# Design review: a minibinder for a phosphomevalonate dehydratase small subunit-like domain

The target is a bacterial protein containing a phosphomevalonate dehydratase small subunit-like domain; the sequence shown may be just one domain of it.

Target sequence: MTAPQAAETFACHKISGGAASGEVLFSQDDICFYLCDPETGQVIEDGHCLHGVSVSGKILVFPSGKGSSVVQTDGLYQLAMRGNAPKAVVVQHPDTVLVATCIILDVPMVDRVEAAFYEQVKTGDTVQVDASSGVIQLIGRA

Starting binder, 66 residues: SMNYDWEEVEELAKEEYGDNYEDLKNGMIEILDDLEDPSSPFSEETKRDMLRRFIRFFRRVRRKLQ

The predicted pose of the binder on its target:
């Protein structure tokens, strides 16, 4: 077989269209983009599981966004303007501010990803998120 | 008077964003309210750029349904 189980695809639900490929970065904690350094993409929130880790260019997977529209929207905007935004956002629990922010800033965003994605994909793996088609494809393992 | 039928624009957005339409609508209202607030930390350049992006968004929605 030329397409083993490791070359899996996972259904998901489009929130913000587009497609992007990149390294997966899992966060166990909610993300507030204002608490990322826009010059490096590093999470600067004290006590965050990703503290010191850059979200820049990642397929960022996290439970939920947090913060008001000012901090979340301006946070992601400042990251994007410096080329340090994530390439795509994968969430378990979308919220109004994050949804609108990603759509307006043209950041691909999905939710309702099949449970197998969370079981089989790890930080460092490479995936393609095709939000427009509602598919995540595992391209390579770390 | 209005430049286009807002009911038609809303129906186009509902078709494009489906279940997420209400979240998008409420999030956009919240962001726009904050952009209009003179005490918000958004710079004037950020405000203009964000409004430009809202215009691009509406154009994108209309184009998809033509």
């Amino acid at each position: 077989m030329t397409a083993p189980q490791a070359a899996e695809t996972f259904a998901c639900h489009k929130i913000s269209g587009g497609a992007a490929s990149g390294e997966v970065l899992f966060s166990q904690d909610d993300i507030c983009f204002y608490l990322c350094d826009p010059e490096t993409g590093q999470v600067i929130e004290d006590g965050h599981c990703l503290h010191g880790v850059s979200v820049s260019g990642k397929i960022l997977v996290f439970p939920s966004g947090k913060g008001s529209s000012v901090v979340q929207t301006d946070g992601l905007y400042q990251l994007a303007m410096r080329g340090n935004a994530p390439k795509a956002v994968v969430v378990q629990h979308p919220d109004t501010v994050l949804v609108a922010t990603c759509i307006i800033l043209d950041v691909p965003m999905v939710d309702r990803v099949e449970a197998a994605f969370y079981e089989q994909v790890k930080t460092g793996d490479t995936v393609q998120v095709d939000a427009s088609s509602g598919v995540i494809q595992l391209i390579g393992r770390a | 008077s209005m430049n286009y039928d807002w009911e038609e624009v809303e129906e186009l957005a509902k078709e494009e964003y489906g279940d997420n339409y209400e979240d998008l609508k409420n999030g956009m209202i919240e962001i726009l309210d904050d952009l209009e607030d003179p005490s918000s930390p958004f710079s004037e350049e950020t405000k203009r750029d964000m409004l430009r992006r809202f215009i691009r968004f509406f154009r994108r929605v209309r184009r998809k349904l033509q």

The site is mostly helical. One stretch of the target presents Ser69, Val70, Thr73, Asp74 and Tyr77, and another runs from Thr96 to Leu105 and is largely hydrophobic. Strand residues His13 to Ile15 and loop residues including Pro94 and Arg112 complete it.

Every structure and outcome here is computed, and none is measured. Each candidate is built on the best design so far, the incumbent, and compared with it. Changes always refer to the binder.

## 1. p.Asp23Leu

For p.Asp23Leu, predicted binding to the target is higher. In helix 2, the aspartate rests against target Thr96 and Val99; leucine keeps both and adds Pro94. A hydrocarbon side chain probably suits this mostly nonpolar patch better than a charge does. The candidate becomes the incumbent.

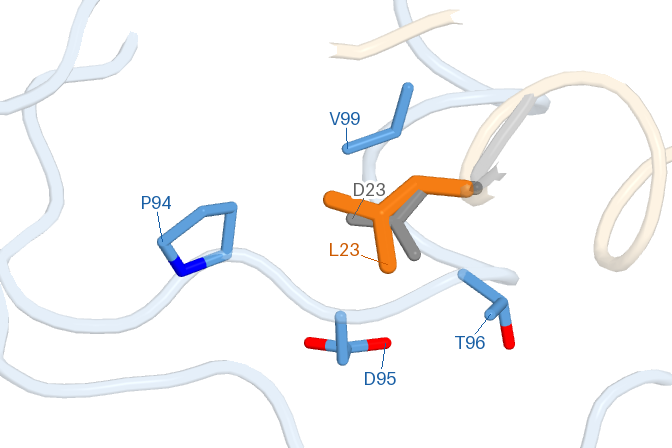
The p.Asp23Leu change beside target Pro94, Asp95, Thr96 and Val99, with the old side chain gray, the new one orange and target residues blue. These views use one predicted model apiece and draw its polar contacts as dashes; the text counts only contacts that most of the models share.

## 2. p.Glu30Arg

The predicted verdict on p.Glu30Arg is neutral. This helix 2 position trades a hydrogen bond to target Thr96 for packing against Ser69. Tolerance of a charge reversal suggests that neither the bond nor the negative charge is essential. The incumbent stays.

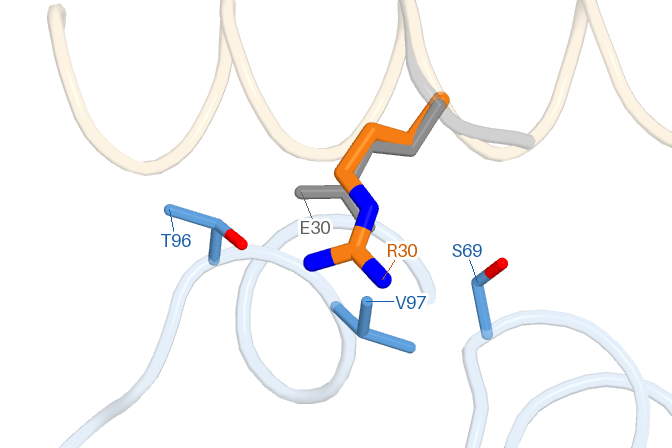
The p.Glu30Arg change with target Ser69, Thr96 and Val97.

## 3. p.Met50Thr

The p.Met50Thr change weakens predicted affinity. Methionine reaches from helix 3 to target Tyr77, whereas threonine only grazes Thr73 and Ile104. Binder Thr46 gains contact with target Asp74, but binder Ile31 and Phe57 lose Thr73 and Ile104 respectively. Threonine is probably too short to fill the space beside the tyrosine. Met50 is kept.

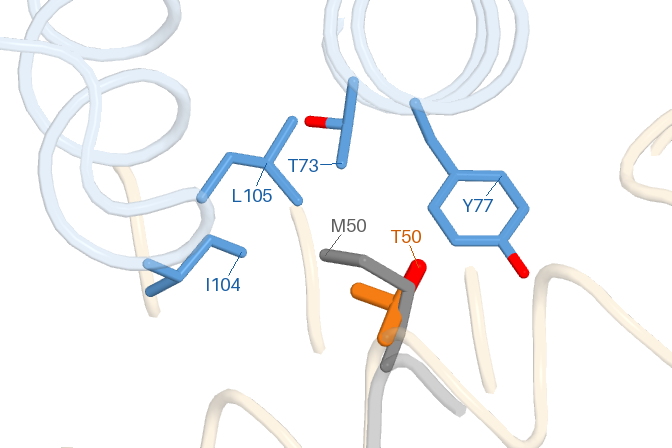
The p.Met50Thr change with target Thr73, Tyr77, Ile104 and Leu105.

## 4. p.Asp19Ser/p.Leu24Trp/p.Asp49Met

Predicted affinity after p.Asp19Ser/p.Leu24Trp/p.Asp49Met stands far below the incumbent's, and the complex cannot be modelled reliably. In the incumbent, loop residue Asp19 forms a salt bridge with target Arg112, Leu24 in helix 2 lies against Ala100 and Ile103, and Asp49 in helix 3 hydrogen-bonds to Tyr77. Lost polar partners or crowding by tryptophan could be responsible, but the effects cannot be separated. All three are dropped.

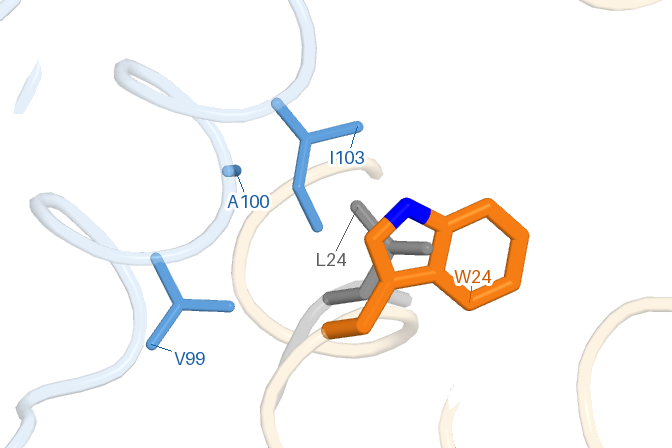
The p.Leu24Trp change with target Val99, Ala100 and Ile103.

## 5. p.Ile31Thr/p.Phe42His

For p.Ile31Thr/p.Phe42His, predicted binding is far lower, with no dependable placement of the binder. Ile31 in helix 2 normally contacts target Thr73, while Phe42 in the following loop covers Val70, Thr73 and Asp74. Both replacements are smaller and more polar, which may undermine this shared patch, though neither can be blamed individually. The incumbent stays.

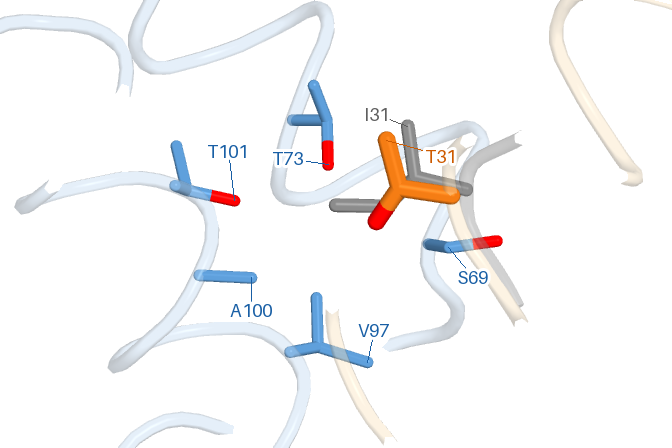
The p.Ile31Thr change with target Ser69, Thr73, Val97, Ala100 and Thr101.

## 6. p.Pro41Glu

The computed verdict on p.Pro41Glu is neutral. The loop proline leans on target Val70, which glutamate hardly reaches. That contact appears to contribute little, perhaps because binder Asp34 and Phe42 also cover the valine. The change is not adopted.

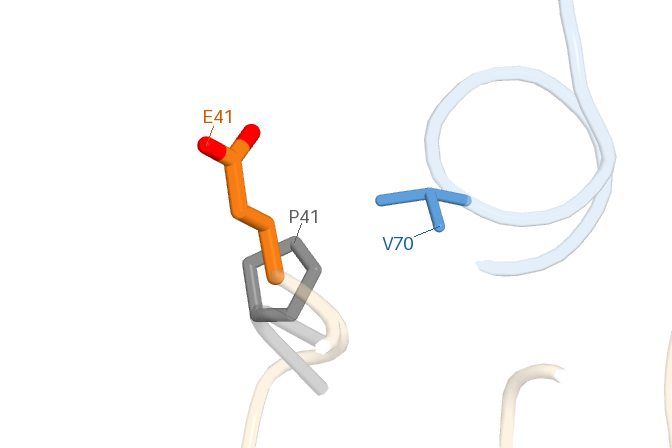
The p.Pro41Glu change with target Val70.

## 7. p.Gly27Tyr

The p.Gly27Tyr change greatly weakens predicted affinity and leaves the binder's placement uncertain. Gly27 in helix 2 faces target Thr96, Val97 and Ala100 with only faint contact. Having no side chain likely lets the helices approach closely, leaving no room for an aromatic ring. Glycine is kept.

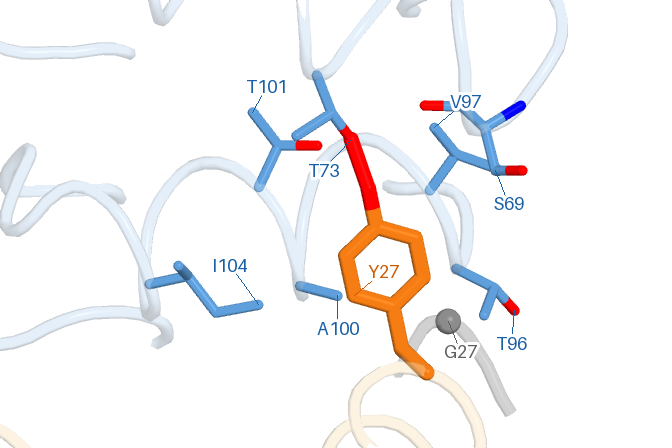
The p.Gly27Tyr change with target Ser69, Thr73, Thr96, Val97, Ala100, Thr101 and Ile104.

## 8. p.Glu45Arg

Predicted affinity after p.Glu45Arg stands about level with the incumbent's. Both side chains only brush target Tyr77 from helix 3, so charge here seems to matter little. Binder Ile31 loses its contact with target Thr73 at no evident cost. The incumbent stays.

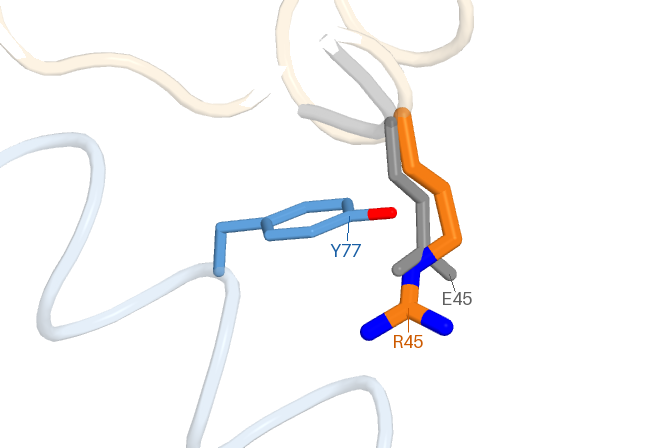
The p.Glu45Arg change with target Tyr77.

## 9. p.Phe54Ile

For p.Phe54Ile, predicted binding is higher. Both residues meet target Ile104 from helix 3, and the differences lie nearby: binder Ile31 exchanges target Thr73 for Ala100 and Ile104, while binder Phe57 loses Ile104. The smaller side chain may let helix 2 settle more snugly on the hydrophobic surface. This is the new incumbent.

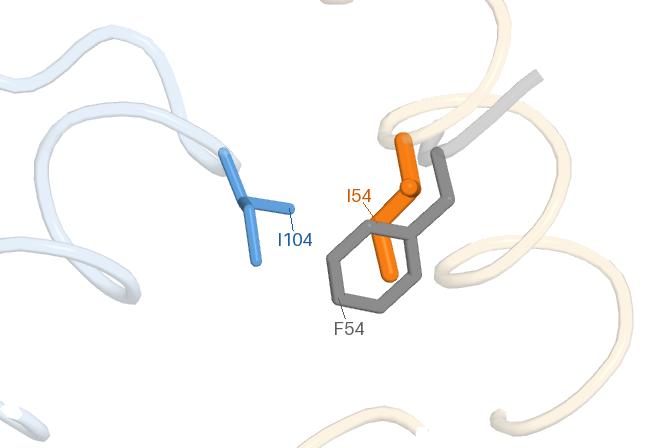
The p.Phe54Ile change with target Ile104.

## 10. p.Asn20Thr

The predicted verdict on p.Asn20Thr is a gain. In the incumbent, this helix 2 asparagine skims several target residues, including His13, Lys14 and Ile15. Threonine makes a definite contact with Ile15, and a more compact side chain may fit better beside the strand. Binder Leu23 loses contact with target Asp95, and binder Arg60 loses its salt bridge to Asp106. The change carries forward.

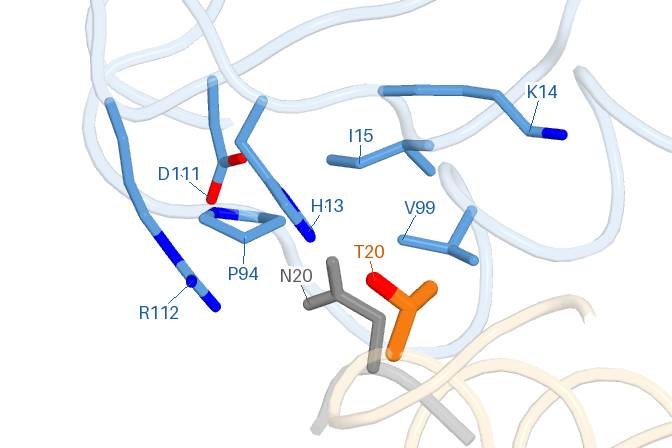
The p.Asn20Thr change with target His13, Lys14, Ile15, Pro94, Val99, Asp111 and Arg112.

## 11. p.Met2Leu/p.Leu32Ile

The pair p.Met2Leu/p.Leu32Ile improves predicted affinity. Neither position, in helices 1 and 2 respectively, touches the target consistently before or after. Binder Met50 gains target Leu105, and binder Glu30 loses its hydrogen bond to Thr96. A shift within the binder is possible, but the contacts do not clearly explain the gain or assign it to either change. Both carry forward.

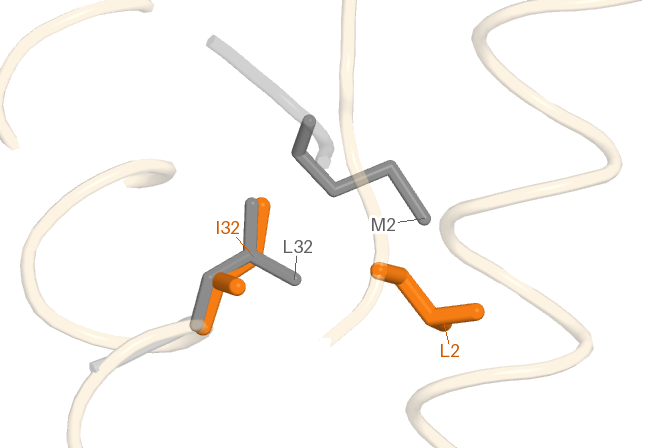
The p.Met2Leu/p.Leu32Ile changes, with the old binder laid onto the new pose and no target residue near enough to draw.

## 12. p.Leu23Asp/p.Met28Phe

Predicted affinity after p.Leu23Asp/p.Met28Phe stands roughly level with the incumbent's. In helix 2, restoring aspartate gives up target Pro94, while phenylalanine extends position 28 from Ile104 alone to Ala100 and Ile103 as well. Binder Leu24 loses Ala100, Asn26 loses Thr96, and Glu30 gains a hydrogen bond to target Ser69. Given candidate 1, the ring may be offsetting the loss of leucine, but it is not tested alone. Neither change is adopted.

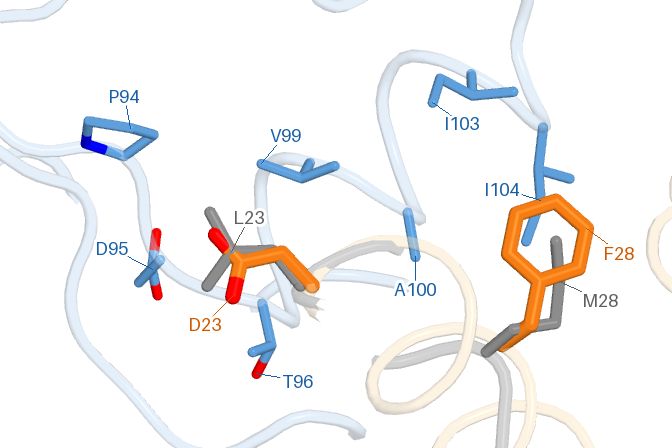
The p.Leu23Asp/p.Met28Phe changes with target Pro94, Asp95, Thr96, Val99, Ala100, Ile103 and Ile104.

## 13. p.Tyr4Leu

For p.Tyr4Leu, predicted binding is steady. This helix 1 position has no lasting target contact with either side chain. A hydrogen bond appears between binder Glu30 and target Ser69 without evident benefit. The incumbent stays.

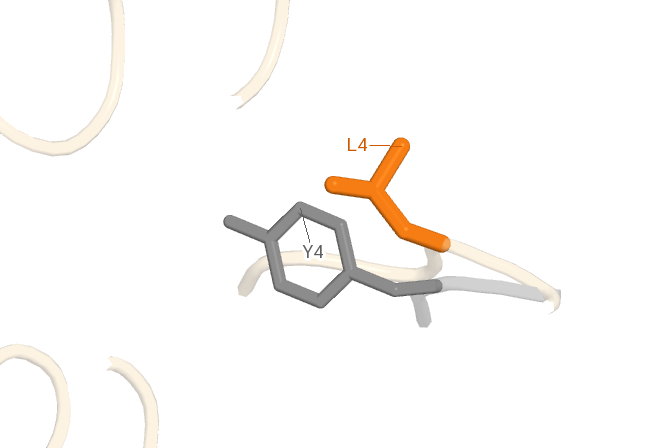
The p.Tyr4Leu change, with no target residue near enough to draw.

## 14. p.Tyr17Val

The computed verdict on p.Tyr17Val is a large loss. Tyrosine extends from helix 1 onto target Ile103, which valine scarcely reaches. A new hydrogen bond from binder Asp19 to target His13 does not compensate. Hydrophobicity alone seems insufficient here without the ring's length and area. Tyr17 is kept.

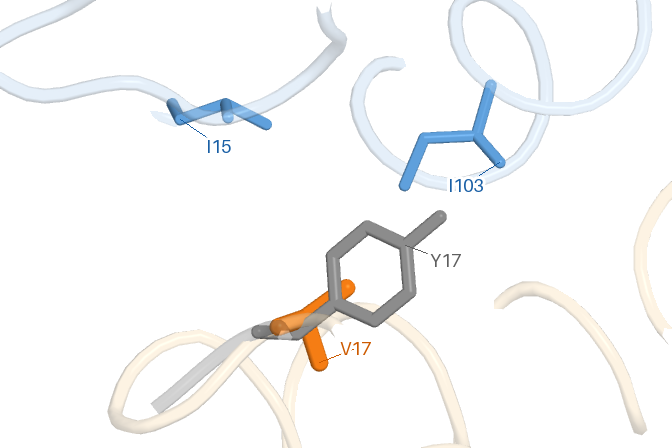
The p.Tyr17Val change with target Ile15 and Ile103.

## 15. p.Glu45Asn

The p.Glu45Asn change leaves predicted affinity essentially as is. Asparagine, like glutamate and arginine, has only marginal contact with target Tyr77. Negative, positive and neutral residues thus fare alike at this helix 3 position. The incumbent stays.

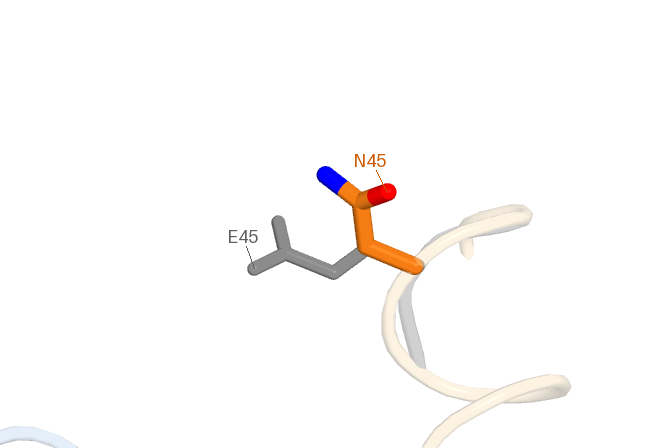
The p.Glu45Asn change, with no target residue near enough to draw.

## 16. p.Arg53Gln

Predicted affinity after p.Arg53Gln stands about level with the incumbent's. Arginine in helix 3 lies along target Ile104 and Leu105, whereas the shorter glutamine just brushes Ile104 and Asp106. Binder Thr46 gains a hydrogen bond to target Asp74, so the lost packing may be either minor or compensated. Arg53 remains.

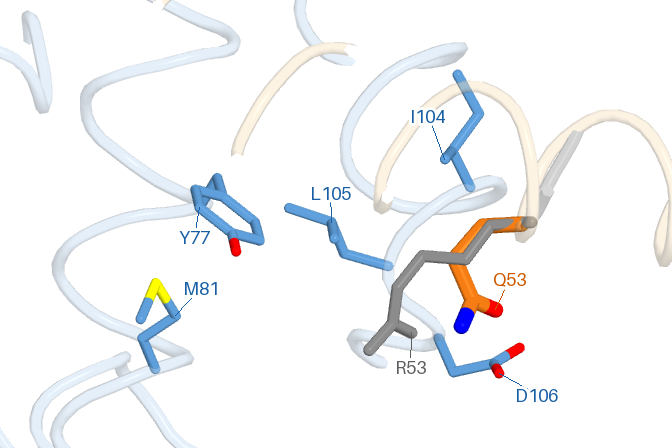
The p.Arg53Gln change with target Tyr77, Met81, Ile104, Leu105 and Asp106.

## 17. p.Val9Ile/p.Thr20Ser/p.Asn26Lys

For p.Val9Ile/p.Thr20Ser/p.Asn26Lys, predicted binding is higher. Position 9 in helix 1 has no stable target contact either way. In helix 2, Ser20 replaces threonine's packing on target Ile15 with light contact along His13 to Ile15, and Lys26 meets Thr96 as asparagine does. The contacts do not explain the gain, although they show that firm packing at position 20 is not required. All three changes carry forward, with no individual credit.

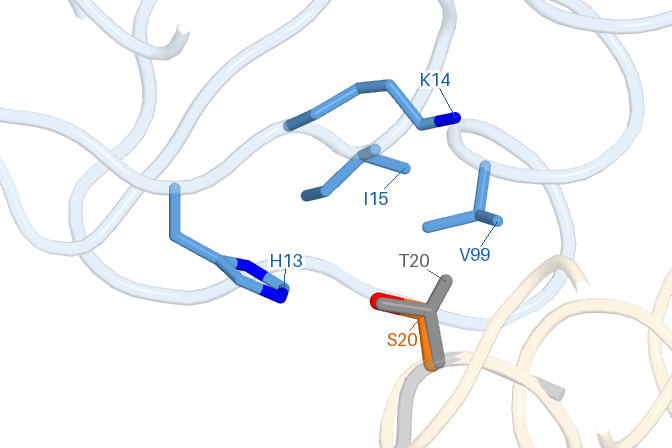
The p.Thr20Ser change with target His13, Lys14, Ile15 and Val99.

## 18. p.Asp34Met/p.Phe42Ser/p.Asp49Tyr

The predicted verdict on p.Asp34Met/p.Phe42Ser/p.Asp49Tyr is a loss. In helix 2, Met34 keeps target Val70 and adds Thr73 but forfeits the hydrogen bond to Ser69. Ser42 gives up most of the phenylalanine's contact from the loop. In helix 3, Tyr49 packs against target Tyr77 and Met81 without aspartate's hydrogen bond. New hydrogen bonds from binder Glu45 to Tyr77 and Thr46 to Asp74 do not make up the difference. Any of the three changes could contribute, and none is kept.

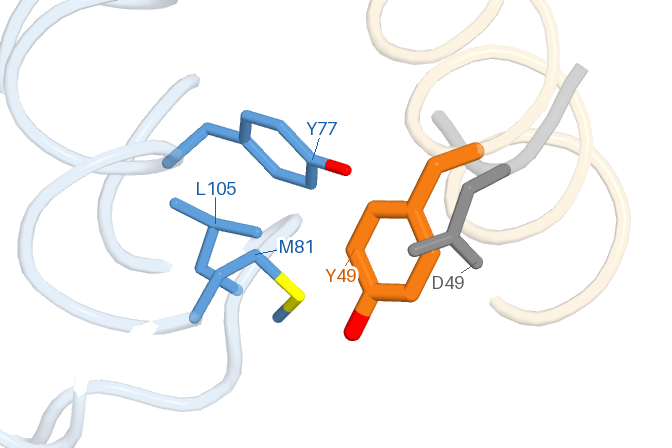
The p.Asp49Tyr change with target Tyr77, Met81 and Leu105.

## 19. p.Asp49Leu

The p.Asp49Leu change weakens predicted affinity. Leucine still contacts target Tyr77 from helix 3 but cannot hydrogen-bond to it. Binder Phe42 also loses target Thr73, while binder Arg60 regains its salt bridge to Asp106. This single change suggests that the bond to Tyr77 matters, consistent with the combined candidates carrying methionine or tyrosine here. Asp49 is kept.

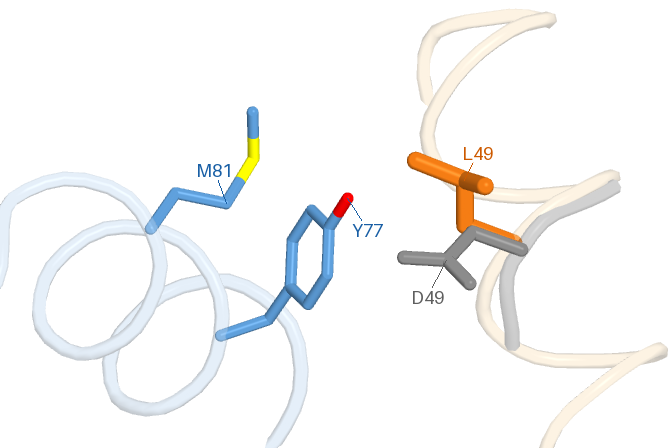
The p.Asp49Leu change with target Tyr77 and Met81.

## The resulting design

Candidate 17 is the best overall, with a confidently modelled interface and far better predicted binding than the start. It carries p.Met2Leu/p.Val9Ile/p.Asn20Ser/p.Asp23Leu/p.Asn26Lys/p.Leu32Ile/p.Phe54Ile.

Final sequence: SLNYDWEEIEELAKEEYGDSYELLKKGMIEIIDDLEDPSSPFSEETKRDMLRRIIRFFRRVRRKLQ

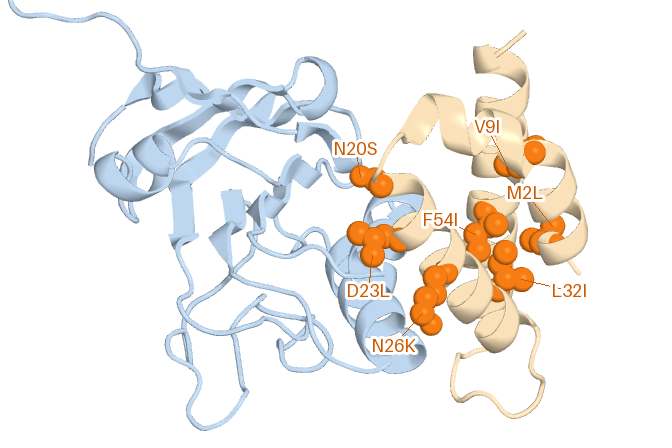
The whole final complex, with the target pale blue, the binder pale orange and side chains that differ from the start shown as orange spheres.

## What this target wants from a binder

The predictions favor well-fitted hydrophobic coverage of the target helix bearing Ala100, Ile103 and Ile104. Single changes support binder Tyr17 over valine against Ile103, leucine over aspartate at 23 against Pro94, Thr96 and Val99, and isoleucine over phenylalanine at 54 against Ile104. Binder Leu24, Met28, Ile31 and Phe57 complete this surface, though their individual contributions are unresolved. Glycine at 27 appears to provide clearance, and a compact threonine or serine suits position 20.

At target Tyr77, the predictions favor a long nonpolar side chain at binder position 50 and a hydrogen-bonding aspartate at 49. Binder Phe42 over target Val70, Thr73 and Asp74, Asp34 at Ser69, and Asp19 at Arg112 are prudent to retain, although they are altered only in combinations. Binder positions 4, 30, 41, 45 and 53 tolerate the replacements tried.

The predictions argue against bulk at 27, short side chains at 17 or 50, and trading the hydrogen bond at 49 for nonpolar contact alone.